A minibinder and its contacts with a phage protein

The target is a phage protein, or possibly one domain of it: MSVINVTMEELHEKLSKCIAGERLLIDQDGNRFSARIQHVGMTGVKVIPETDIKNSTHEPGDVEGTTVPYEDIWELEVKGVVYSRLFDKA

The starting binder has 92 residues: SNMSEPELREWLMRQAMRPILRALKKVDKGQMSVGDLKKVQAEAVQPLTADEIDILKNAFRGHLKKYPKVSAGDKAALVDNLERLRIAKAAQ

The two are predicted to dock like this:
Amino acid sequence: MSVINVTMEELHEKLSKCIAGERLLIDQDGNRFSARIQHVGMTGVKVIPETDIKNSTHEPGDVEGTTVPYEDIWELEVKGVVYSRLFDKA
Amino acid sequence: SNMSEPELREWLMRQAMRPILRALKKVDKGQMSVGDLKKVQAEAVQPLTADEIDILKNAFRGHLKKYPKVSAGDKAALVDNLERLRIAKAAQ
């Protein structure tokens, strides 16, 4: 498993190369959950937590995503790579 | 199955920072005292070298910006405590 230390800007850059629907493992302020990318913004990533998909009706397009600010992200895993902000110098 | 020495050191530093940040969040919410967070810092950094504590201290300073309910005096005291722990480790 690979771990890369990133700033908020670098996290945004890495996420911008992902496609919608891609699976993330997110550690938001110590709360770990899996989610699917809906939209990558400048200051946060809008995601649909997989528990919300599992608990919703059969209409995924009706599931409103939630924005996780990059400031809240301690770590994020995508495609087997862990991007960590625990030691972000900024 | 095998973790290289640098990967192990990185992992140890991440395992130290996580409980410190979790406790910092509780202090910001008024659920834990600054004195208790100092104890968490001391326990968390036990496996680290003095240089690793210095790196953790500098990163911790950045995380403090997120917690405006923690007074400037308390923020300074928490950074000073990590420096004290670094100095103590370096003396061994």

The site comprises target strand residues, including Val3, Asp27, Trp74 and Glu75, and a loop bearing Leu86 and Phe87. The binder meets it with helices 1 (including residues 10 to 25) and 3 (including 55 to 66). All structures here are computed, and each verdict on binding comes from a prediction for the interface, not a measurement. Each mutant is made from, and compared with, the best design so far, called the incumbent. Mutations are always in the binder.

Glu10Gln scores above the starting design and becomes the incumbent. The glutamate hydrogen-bonds to target Asn5, whereas the glutamine lies against target Val3. A neutral amide may be easier than a charge to accommodate beside this nonpolar residue.

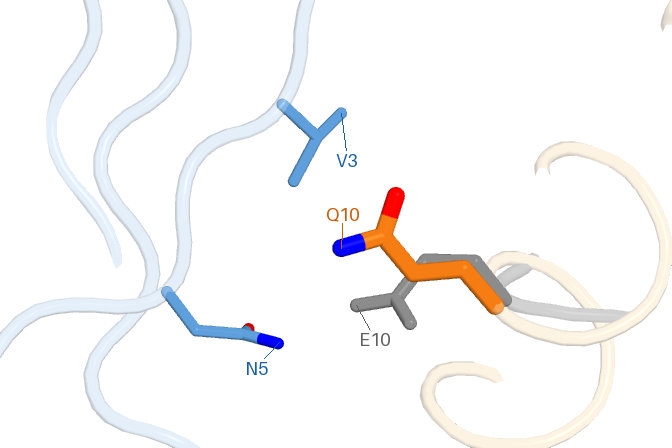
Glu10Gln near target Val3 and Asn5, with the old side chain gray, the new one orange and target residues blue. The close-ups each come from a single predicted structure, whose polar contacts are dashed; a bond that most other predictions lack is treated as absent in the text.

Arg14Ala + Arg18Gln + Ala59Ser brings a large predicted loss. Arg14 covers target Val3 and Leu86 and pairs with Glu75, while alanine hardly reaches the surface. Gln18 replaces salt bridges to target Asp27 and Glu75 with a hydrogen bond to Glu75, and Ser59 stays against target Phe87. Shortening Arg14 is a plausible cause, though not an isolated one.

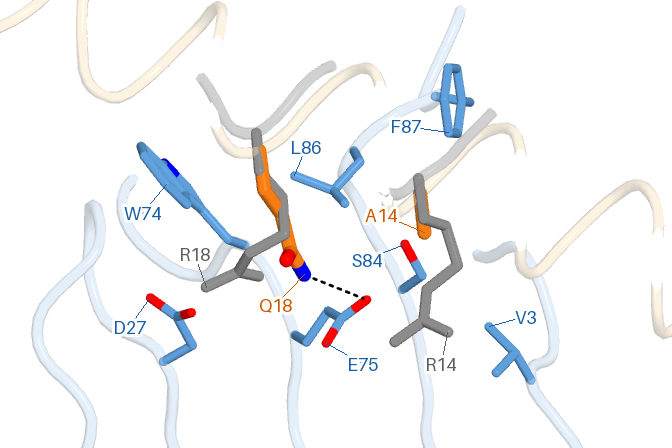
Arg18Gln and Arg14Ala near target Val3, Asp27, Glu75 and Leu86.

With Leu8Arg + Arg18Leu + Leu56Phe, predicted binding is essentially unchanged, and the incumbent stays. Position 18 exchanges its salt bridges for nonpolar contact with target Trp74 and Leu86, so those bridges appear replaceable. Phe56 meets target Phe87 as leucine does, and position 8 has no lasting target contact.

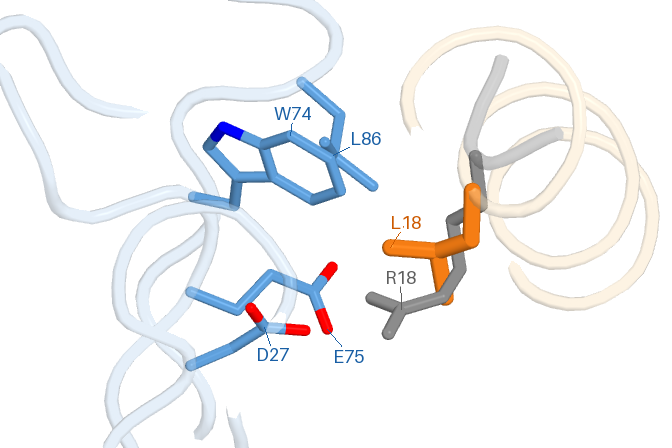
Arg18Leu near target Asp27, Trp74, Glu75 and Leu86.

Arg18Leu + Tyr67Val is predicted to stabilize the complex and is carried forward. Leu18 again forgoes the salt bridges and rests on target Leu86, while binder Lys25 moves from the backbone of target Asp29 to Trp74. Loop position 67 has no stable target contact in either form. Nonpolar packing may help, but the preceding mutant also has Leu18 and gains nothing, so the credit belongs to the pair.

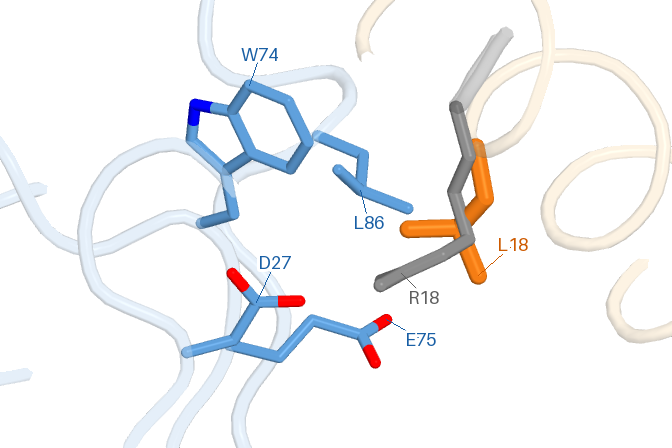
Arg18Leu beside target Asp27, Trp74, Glu75 and Leu86.

Met17Asn + Leu21Val + Ala59Ile scores far below the incumbent, and the binder cannot be placed reliably. In the incumbent these positions cover target Leu86, Phe87 and Trp74. A polar residue at 17, a shorter one at 21 and a bulkier one at 59 could each spoil this hydrophobic fit.

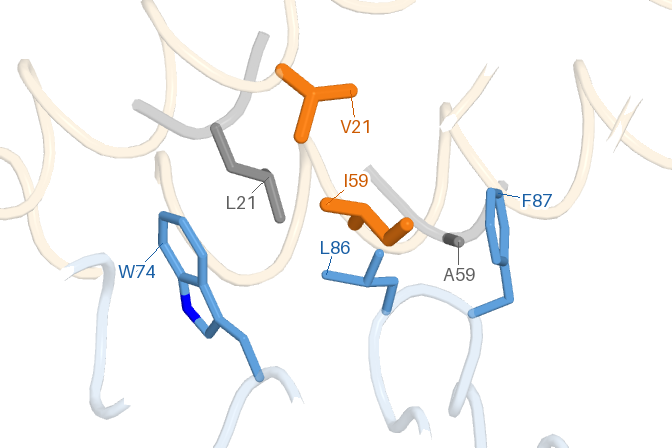
Ala59Ile and Leu21Val laid onto the earlier design's pose, near target Trp74, Leu86 and Phe87.

Gln10Arg + Arg14Gln + Leu21Ile is predicted to diminish binding greatly. Arg10 hydrogen-bonds to the backbone of target Val3, and Ile21 still meets target Trp74. Gln14, however, loses the salt bridge to target Glu75 and the contact with Leu86. This again suggests that position 14 needs both reach and charge.

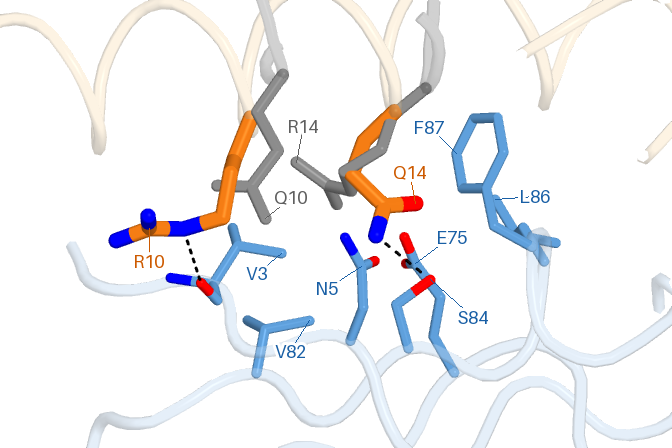
Arg14Gln and Gln10Arg near target Val3, Glu75 and Leu86.

Leu21Tyr reduces predicted binding. The tyrosine keeps contact with target Trp74, reaches Leu86 and hydrogen-bonds to its backbone, but binder His63 loses its own bond to that backbone. The larger ring seems to displace an existing interaction, so the added contacts bring no net benefit.

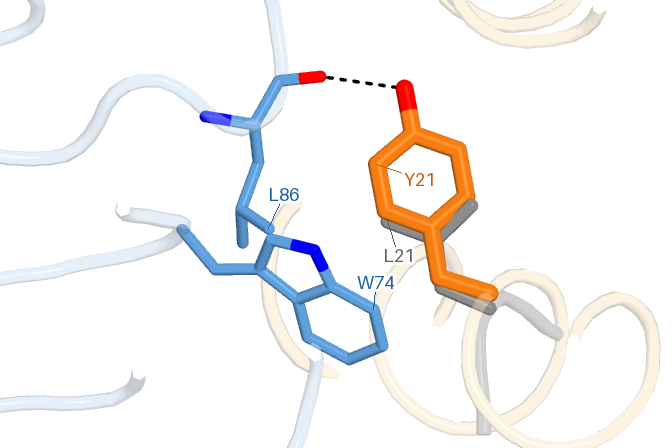
Leu21Tyr beside target Trp74 and Leu86.

Leu64Ala + Lys89Ala scores level with the incumbent and is not kept. Neither position, in helices 3 and 4 respectively, engages the target consistently before or after trimming.

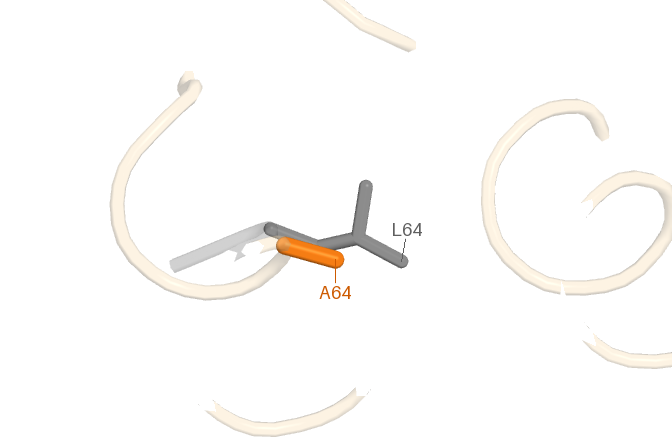
Leu64Ala, with no target residue close enough to be drawn.

Gln10Tyr + Met13Arg + Arg14Lys gives a predicted loss. Tyr10 adds contacts with target Ser84 and Phe87 and hydrogen bonds to Glu75 and Ser84. Lys14 keeps the Glu75 salt bridge but leaves target Val3 and approaches the like-charged Arg32, while Arg13 puts a charged residue against target Phe87. These poorly matched charges may outweigh whatever the tyrosine supplies.

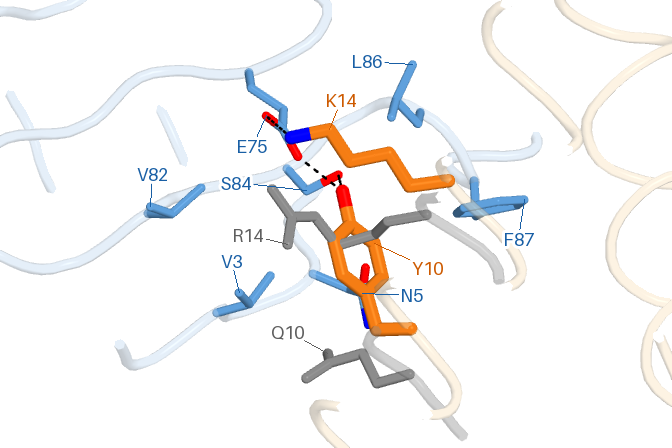
Arg14Lys and Gln10Tyr near target Val3, Glu75, Ser84, Leu86 and Phe87.

Asp36Gly makes no appreciable difference to predicted binding and is set aside. This helix 2 position has no persistent target contact with either residue.

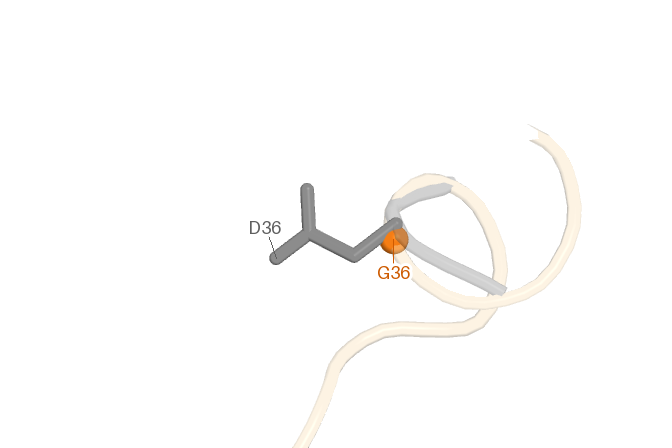
Asp36Gly, with no target residue near enough to show.

Leu56Met leaves predicted binding about the same, and leucine is retained. The methionine only grazes target Phe87, where leucine sits against it, so some looseness seems tolerable here.

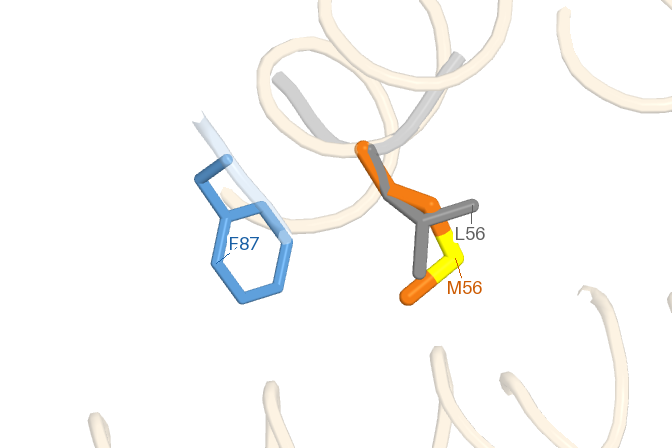
Leu56Met beside target Phe87.

Leu18Arg + Leu21Lys is predicted to destabilize the complex. Arg18 regains a salt bridge to target Asp27 but lies near Arg32, and Lys21 stays on target Trp74 but approaches Arg85. Binder Arg22 and Lys25 both leave Trp74, the latter pairing with target Asp29. The new salt bridges apparently fail to repay the repulsion and the lost hydrophobic cover.

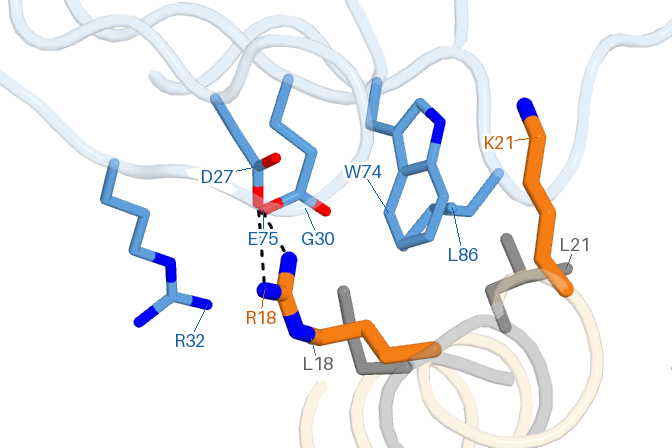
Leu18Arg and Leu21Lys near target Asp27, Arg32, Trp74 and Leu86.

Pro19Lys + Lys38Leu + Leu56Phe improves predicted binding and becomes the incumbent. Phe56 places an aromatic ring where leucine meets target Phe87, and binder Leu18 gains contact with target Trp74. Positions 19 and 38 have no lasting target contact, although removing a proline may steady helix 1. Leu56Phe also appears in an earlier neutral mutant, and the contacts do not settle which mutation matters.

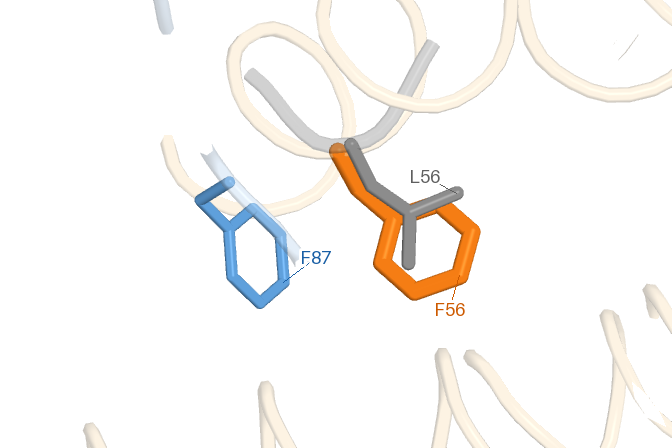
Leu56Phe beside target Phe87.

Ile55Phe + Ala59Ser + Lys66Arg is neutral for predicted binding and is not adopted. Phe55 meets target Phe87 more fully than isoleucine, Ser59 adds a hydrogen bond to the backbone of target Asp88, and Arg66 extends the salt bridges with target Asp29 and Asp72 to Glu71. The contacts do not explain the lack of gain. Serine's acceptance here does suggest that the arginine mutations account for the earlier loss involving Ala59Ser.

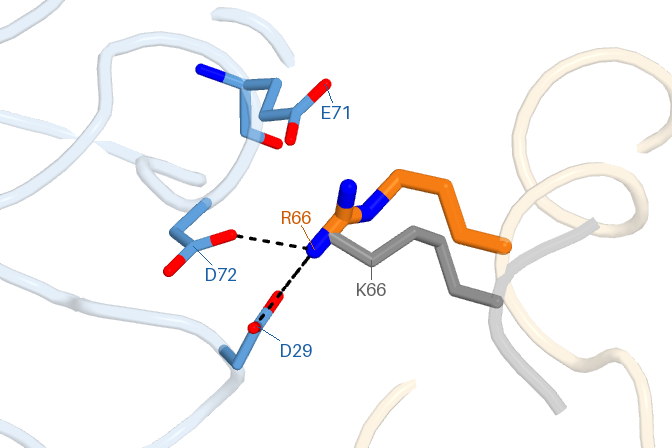
Lys66Arg near target Asp29, Glu71 and Asp72.

For Leu21Tyr + Lys25Glu, predicted binding is sharply reduced. Tyr21 again reaches target Leu86, and binder His63 again loses its backbone bond there. Glu25 remains on target Trp74 but brings negative charge near Asp29, while binder Phe56 and Gln10 lose, respectively, contact with target Phe87 and a bond to the Val3 backbone. Charge reversal probably compounds the tyrosine's cost, although the earlier Leu21Tyr mutant has a different background.

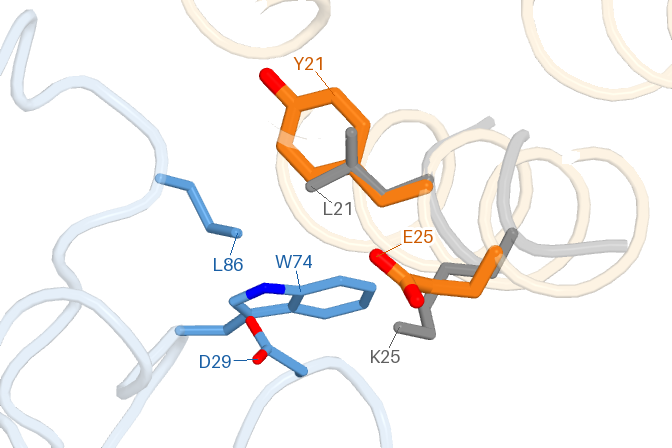
Lys25Glu and Leu21Tyr near target Asp29, Trp74 and Leu86.

Arg22Phe + His63Met falls far below the incumbent in score. Phe22 keeps contact with target Trp74 and adds Gly30. Met63 touches target Leu86 but cannot replace histidine's hydrogen bond to its backbone. That bond also vanishes in both Leu21Tyr mutants, which suggests it matters, though Phe22 may share the blame.

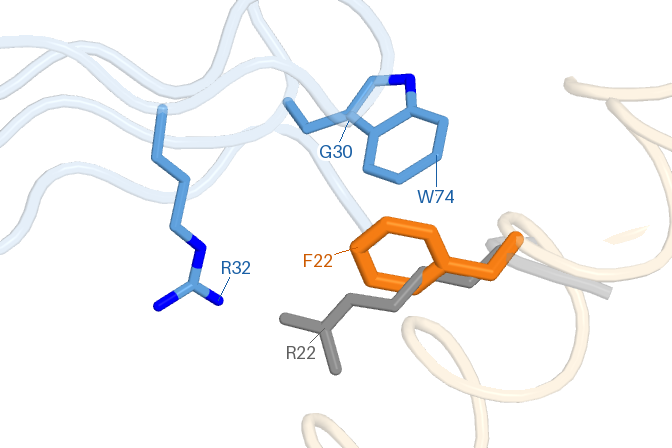
Arg22Phe near target Gly30, Arg32 and Trp74.

Lys66Arg alone leaves predicted binding unchanged, and lysine stays. Arginine adds target Glu71 to the salt bridges with Asp29 and Asp72, while binder Leu18 loses contact with target Trp74. Either positive side chain appears adequate for this acidic patch.

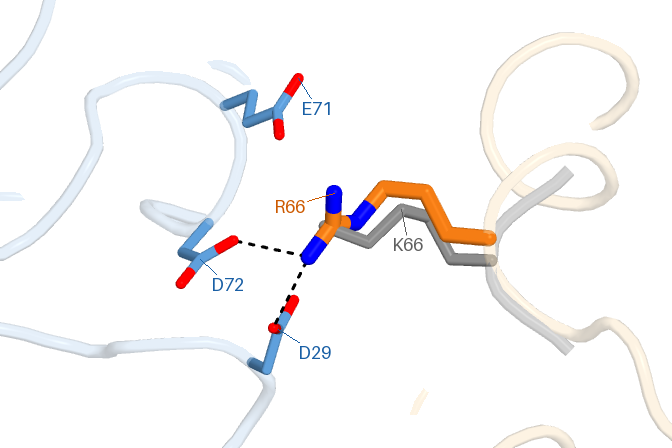
Lys66Arg beside target Asp29, Glu71 and Asp72.

The best design carries Glu10Gln + Arg18Leu + Pro19Lys + Lys38Leu + Leu56Phe + Tyr67Val. It scores far above the start, with a confidently predicted interface, and its sequence is: SNMSEPELRQWLMRQAMLKILRALKKVDKGQMSVGDLLKVQAEAVQPLTADEIDIFKNAFRGHLKKVPKVSAGDKAALVDNLERLRIAKAAQ

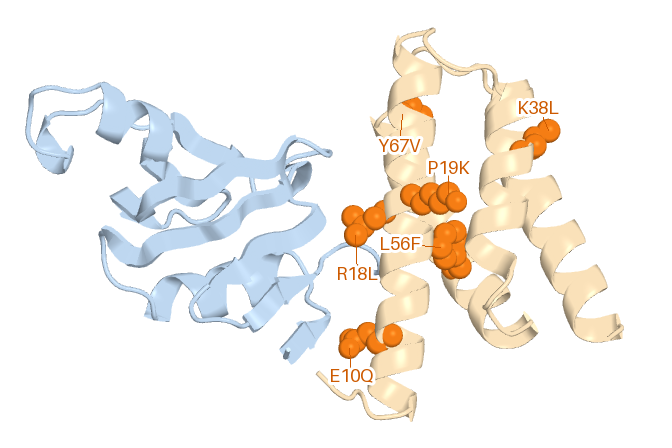
The whole final complex, with the target pale blue, the binder pale orange and side chains that differ from the start as orange spheres.

The predictions favor a binder that covers target Trp74, Leu86 and Phe87 with well-fitted nonpolar side chains: methionines at 13 and 17, leucines at 18 and 21, a hydrophobic residue at 56 and a small one at 59. Binder Arg22 and Lys25 add cover over Trp74. Among polar contacts, they favor neutral Gln10 beside target Val3, Arg14 spanning target Val3, Leu86 and Glu75, His63 bonded to the target Leu86 backbone, and lysine or arginine at 66 facing target Asp29 and Asp72.

They disfavor tyrosine at 21. On the less direct evidence of combined mutations, they also disfavor replacing Arg14 or His63, putting polar or charged residues in the hydrophobic patch, and placing an acid near target Asp29 or further positive charge near target Arg32 and Arg85. Extra contacts alone do not reliably bring a predicted gain, especially when they displace those already present.